The starting design is a 124-residue nanobody (VHH) directed at an SMI1/KNR4 family protein from Actinomyces, whose sequence here may be a single domain. It sits with all three CDR loops against the target. No laboratory measurement is involved: every structure and every effect comes from computation.

Target sequence: MEDKTDLLIQIAPPPPLPHISAVPPGIKVVTWPQDLIHLYSVYGQGSFDIFLFIFARTDDNPYASSTAETPSFLEVLEEIASHDDSVTPLLKTIRSVEAWAVWGGTDDGDRCLWLAPTGDLPERVVCVDSKCFEWSFHEMSVTSFLYSLLTRTVDCPVLVSGEGFPTCYADMQGVSRILGRTVSTTEHFFLTPEDSVKISENWNDIGPEWRRA

Starting nanobody: QVQLVESGGGLVQAGDSLRLACAASGINFRLFSMGWFRQAPGKEREYIARISRIGDRTYYADSVKGRYTISRDNAKNTAYLQMNSLKPEDTANYYCAARQPLSRFLPPDDNYYWGQGTQVTVSS

Here is the predicted structure of the unmutated complex.
């Protein structure tokens, strides 16, 4: 299986203190592919570019926990399917694989899934929009998908429209100033939950400058 | 300091249209998804419309779907709600809300900045 974590590090430096949630003893956690486990060991949970969230494998906050989000999302799809058969193909695909997980998403509620290889089909990333109206399949590892999304070498209109993955130089400079460190010397950056709290307390310090340029 | 200021409310007749505006300051507006909520007297607040950060995706509650249109102008830091075919049951105080980014990593609280509201009254 392909692991692009080292390439990701080159374009979105990991945080100095990754937020890694310990797996409590006796807690059954969702199955993750090895490249995602590696990525998580380097970055922890957080977000790329204030846009794409990487969940913990498990966490007390269920909205940042792959182990909590995975069965929760299945329940959402089953509820929709009880009234509307439009999601039935997606549900059938999820039920056909030996393992799968919701590993990330966006603030708008879009979800990123991983599906284990099944029969002749390779592993896949699946992106589902917040309303489950649209989804896309990508025959890629999680880290390959992330790298391709950030470098704009995969087309994923479910998550990103128009210009692709949002990057804002003015956001990066404001973010670095608030955090008291250079978050990146490249085009992309990664924020921990702790970084995110600091940023959320200082939105005014980021936004107005670049708007007026 | 975040401020959201609604305007455009008022008294109208059933079947009329209104356009609400929400002017935002003190945030990087492009990073926030924007929404509209309403609250009729004695009822719970209802989430009626949302628009994504860049304006490419929208959500509507079934009660307003097909009659209301949410939009945004990121250059003017303003969100809009166009309300058509108004009914007496649309009478409410209408609130603009800015959904805080990165909220998945924050405590599971109400993650919105709120305006003070603008009253819409639809008479028979």

Numbering is sequential along each chain, not by an antibody scheme. In CDR3, binder L102 lies among target I50, F53, I199 and W203, while binder R104 forms a salt bridge with target E69. In CDR2, binder R50 and R57 pair with target D108 and D110. CDR1 packs against target W203. Each candidate is compared with the parent sequence, the best design so far, which stays the same unless stated.

The first candidate, S103->L, changes a CDR3 serine that only grazes target D107. With it, the binder is predicted to hold the target far less firmly. No reliable pose emerges, perhaps because leucine is too bulky for this part of the loop.

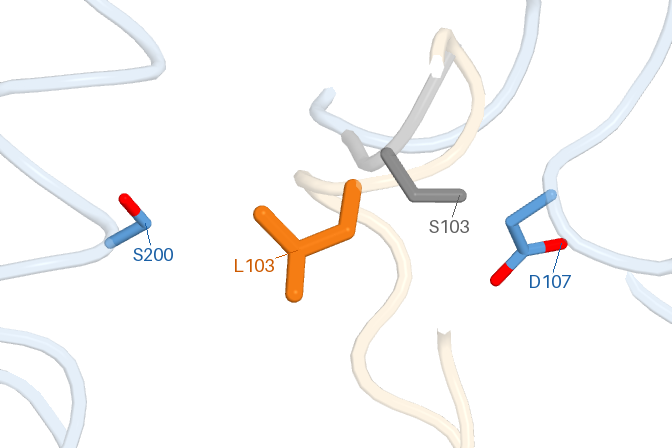
S103->L beside target D107 and S200, with the old side chain gray, the new one orange and target residues blue. Only one of the repeated predictions is pictured each time, with dashes for its possible hydrogen bonds; only those that persist from model to model count as bonds in the text.

P101->V replaces a CDR3 proline resting on target W203. This candidate should bind much less avidly than the parent sequence. Its placement on the target is uncertain. Proline restricts the backbone, so its ring may hold the loop in shape.

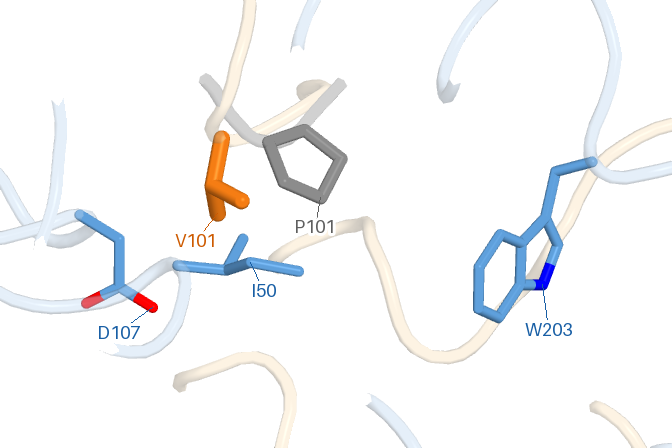
P101->V with target I50, D107 and W203.

R30->Q alters a CDR1 arginine with no consistent target contact. In the prediction, the mutation seems to hurt. Glutamine brushes target D171, while binder R50 loses its salt bridge to target D108 and binder R104 leaves target F53. The positive charge may suit the acidic surface nearby, even without a fixed partner.

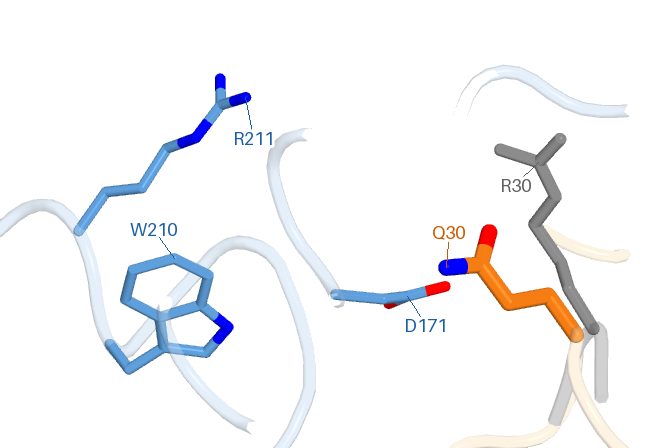
R30->Q with target D171, W210 and R211.

L102->P changes the CDR3 leucine that packs against target I50, F53, S196, I199 and W203 and hydrogen-bonds through its backbone to target D107. The computed effect on binding is a decrease. The candidate finds no dependable pose. Proline lacks both leucine's reach and a backbone NH, and either could matter.

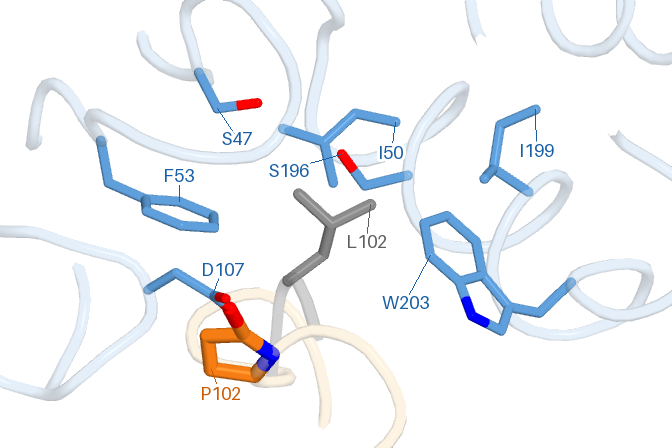
L102->P with target I50, F53, D107, I199 and W203.

I27->W exchanges a CDR1 isoleucine at the fringe of target W203 and G207. The prediction, in short, is likely no change in binding. Tryptophan does pack on target W203, but extra contact at this edge apparently adds little.

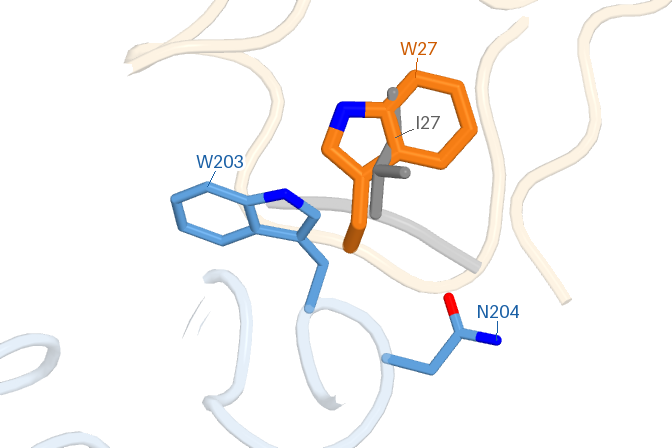
I27->W with target W203 and N204.

S103->V returns to the serine that skims target D107. The modelled outcome is a decline. Valine touches that residue just as lightly, so the contacts offer no explanation. Together with the larger loss for leucine, this suggests a need for something small or polar.

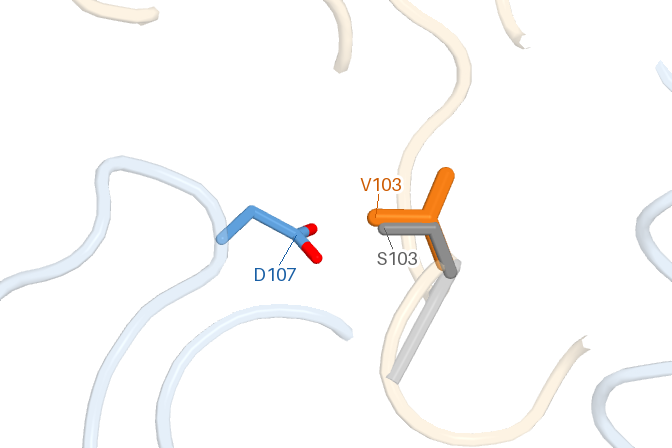
S103->V with target D107.

L102->V shortens the leucine lying among target I50, F53, I199 and W203. The binder is expected to grip the target less firmly. Valine reaches only target S196 and W203, and the backbone bond to target D107 disappears. Binder N28 gains a hydrogen bond to the backbone of target I206, but binder R50 loses its salt bridge. Like proline, valine seems too short to fill this hydrophobic pocket.

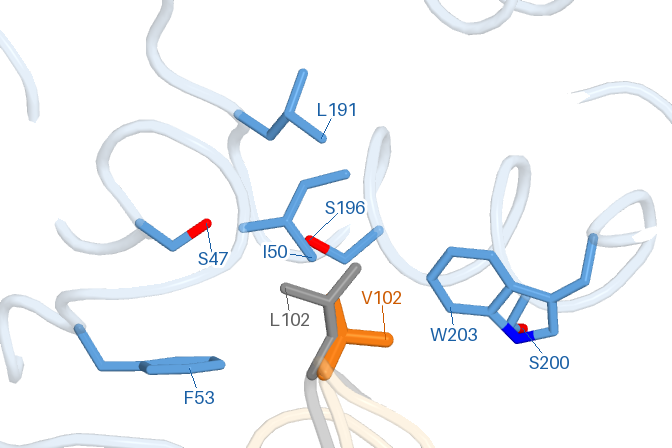
L102->V with target I50, F53, S196 and W203.

R53->P removes a CDR2 arginine that hydrogen-bonds to the backbone of target I50. The candidate should bind less avidly than the parent sequence. Proline packs on target Y169 instead. It cannot donate the lost bond and may also distort the loop.

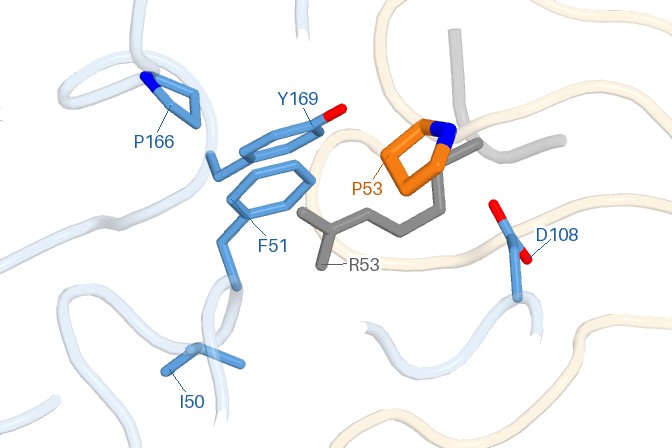
R53->P with target I50, P166 and Y169.

R57->K changes a CDR2 arginine that pairs with target D110, packs on target V158 and hydrogen-bonds to the backbone of target V158 and L159. The mutation seems to help predicted binding, and the candidate becomes the parent sequence. Lysine keeps the salt bridge and the V158 bond, although the L159 bond and binder R50's salt bridge drop out. The contacts do not explain the gain; a more compact charged group may simply fit better.

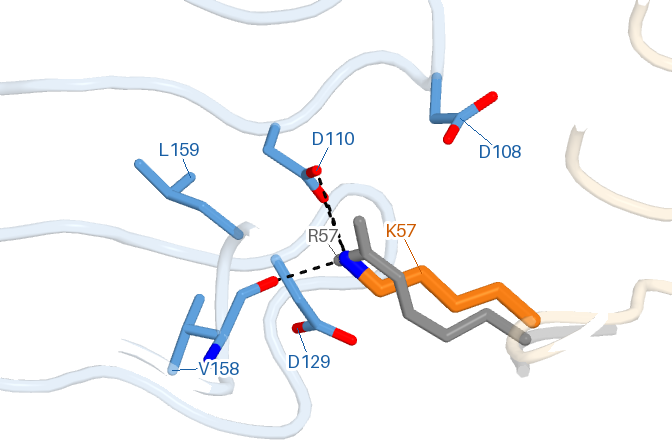
R57->K with target D110, V158 and L159.

Q100->D replaces a CDR3 glutamine hydrogen-bonded to target W203. Computed binding increases, and this mutation joins K57 in the parent sequence. Aspartate hydrogen-bonds to both target S200 and W203 and packs against the latter. The loop resettles: binder P101 and L102 gain packing on target I50 and I199, respectively, while L102 loses its backbone bond to target D107, and binder F105 and L106 leave target S196 and S200. A short hydrogen-bond acceptor plausibly anchors the loop better against this helix.

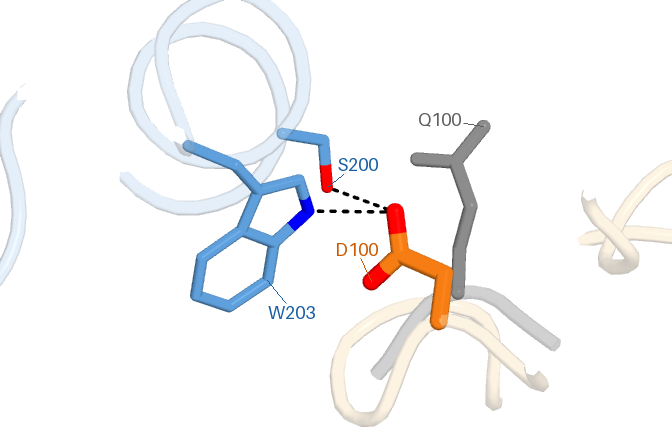
Q100->D with target S200 and W203.

I27->R puts a charge in place of the isoleucine that now just brushes target W203. In brief, the forecast is likely worse binding. Arginine lies against target G207 and W210, and binder Q1 and N28 gain contacts, but binder R53 slips off target P166. Since tryptophan is tolerated, the charge or a shifted pose is a likelier cause than size.

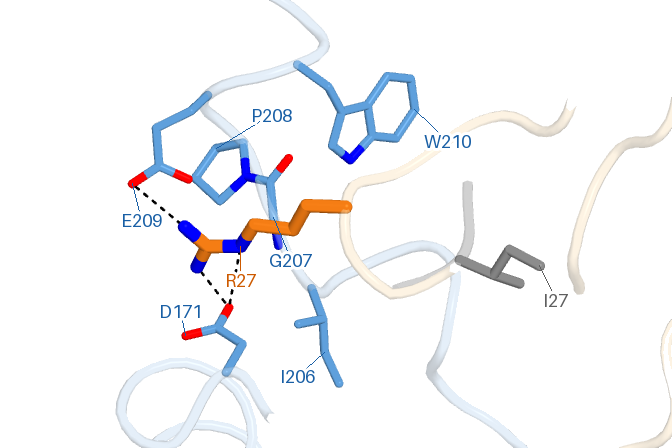
I27->R with target G207, E209 and W210, the old binder laid onto the new pose.

G26->S adds a side chain to a CDR1 glycine in glancing contact with target W203 and N204. The modelled outcome is essentially no change. Serine makes no lasting target contact, consistent with a peripheral position.

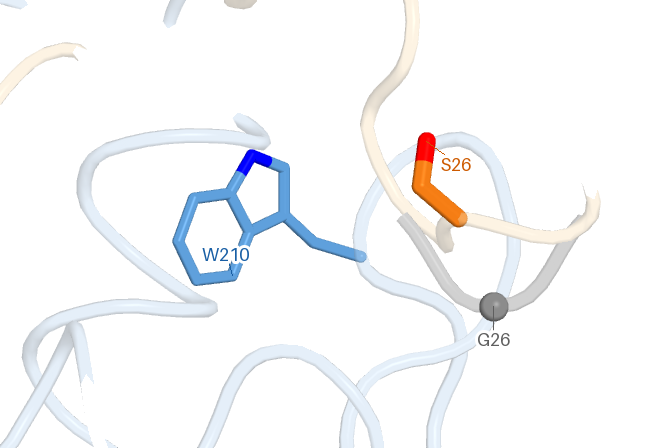
G26->S with target W210.

R30->I revisits an arginine that, in the current parent sequence, forms salt bridges with target D171 and E209 and hydrogen-bonds to the backbone of target P166. The binder is predicted to hold the target less firmly. Isoleucine merely grazes target W210, and binder R53 and I54 lose their packing on target P166. As with glutamine, removing the positive charge probably costs attraction to this acidic patch.

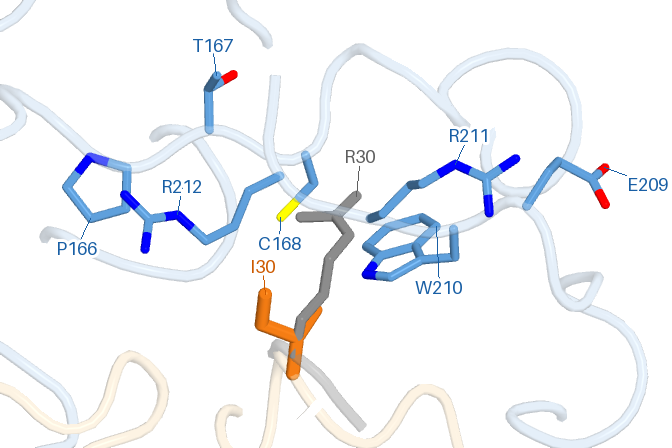
R30->I with target P166, E209 and W210.

F32->Y adds a hydroxyl to a CDR1 phenylalanine packed on target W203. The candidate should bind less avidly than the parent sequence. Tyrosine keeps the packing and hydrogen-bonds to target W203, but binder D100 loses its hold on that residue, and other CDR3 contacts shift. The hydroxyl may compete with the aspartate for the same partner.

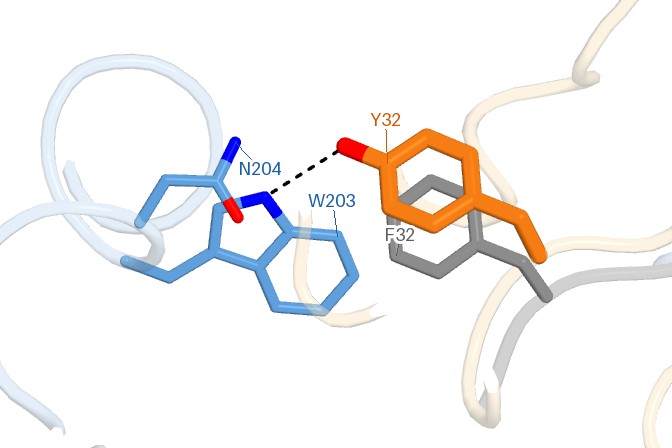
F32->Y with target W203 and N204.

Y113->T trims a CDR3 tyrosine that now only skirts target S200 and W203. The mutation seems to do little to predicted binding. Threonine has no regular target contact, while binder N28 and L106 gain packing on target W203 and S200, respectively. The ring appears dispensable.

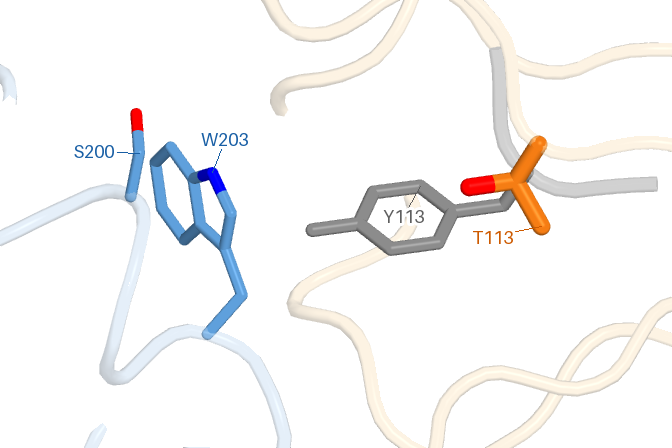
Y113->T with target S200 and W203.

P101->Y replaces the proline now seated against both target I50 and W203. The computed effect on binding is a large decrease. No trustworthy pose results. Valine fares similarly, so loss of proline's rigid, compact ring is a likelier cause than tyrosine's bulk alone.

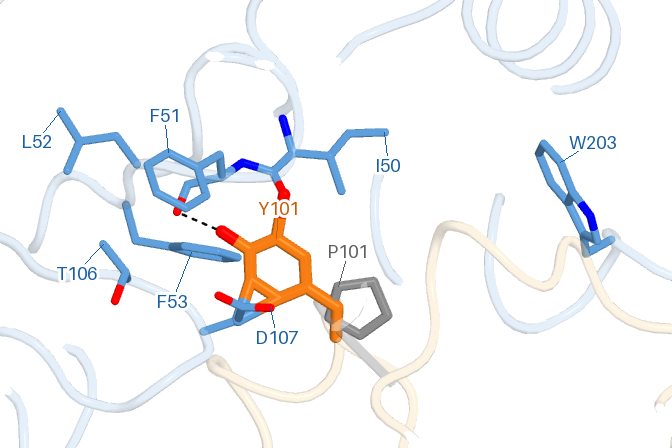
P101->Y with target I50, F53, D107 and W203.

D56->S changes a CDR2 aspartate that packs on target S161 and hydrogen-bonds to its side chain and backbone. The prediction amounts to likely no change. Serine keeps the packing without the hydrogen bonds, and a few contacts shift elsewhere, suggesting that those bonds contribute little on balance.

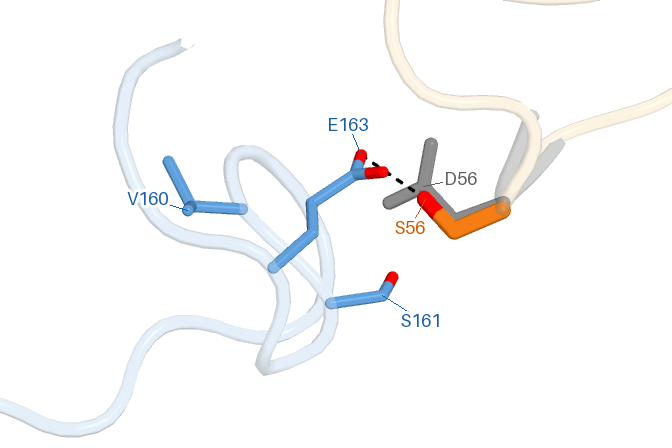
D56->S with target V160, S161 and E163.

The best design carries R57->K and Q100->D. It is predicted to bind far better than the starting design, although its modelled interface is only moderately confident. In this model, the salt bridge from binder R50 to target D108 is present again.

Final nanobody: QVQLVESGGGLVQAGDSLRLACAASGINFRLFSMGWFRQAPGKEREYIARISRIGDKTYYADSVKGRYTISRDNAKNTAYLQMNSLKPEDTANYYCAARDPLSRFLPPDDNYYWGQGTQVTVSS

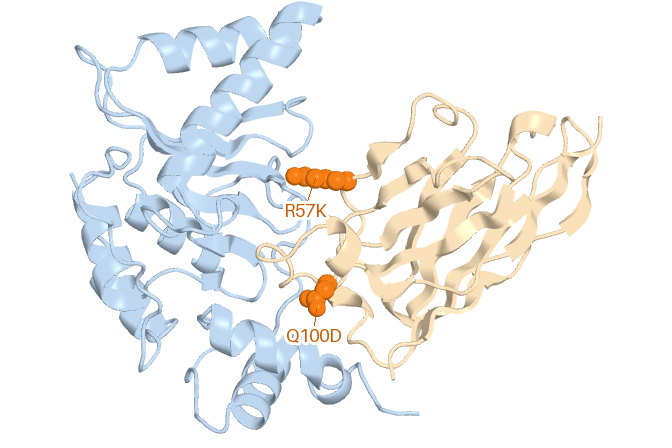
The whole final complex, with the target pale blue, the binder pale orange and the side chains that differ from the start as orange spheres.

Against this target, the predictions favor a well-shaped CDR3 on the hydrophobic surface formed by target I50, F53, I199 and W203. The binder does best with a short acceptor, aspartate, at 100, a rigid proline at 101, a full-length leucine at 102 and a small serine at 103. Binder R104 and F105 extend this interface, but are untested.

Around that core, the predictions favor positive charge facing the target's acidic residues: binder R30 toward target D171 and E209, and binder K57 toward target D110. Binder R53 is preferred to proline beside the backbone of target I50. Binder positions 26, 56 and 113 tolerate the small polar replacements tried, and 27 accepts tryptophan. The changes to avoid are replacing P101, shortening L102, putting larger hydrophobic residues at 103, neutralizing R30, placing arginine at 27 and adding a hydroxyl to F32.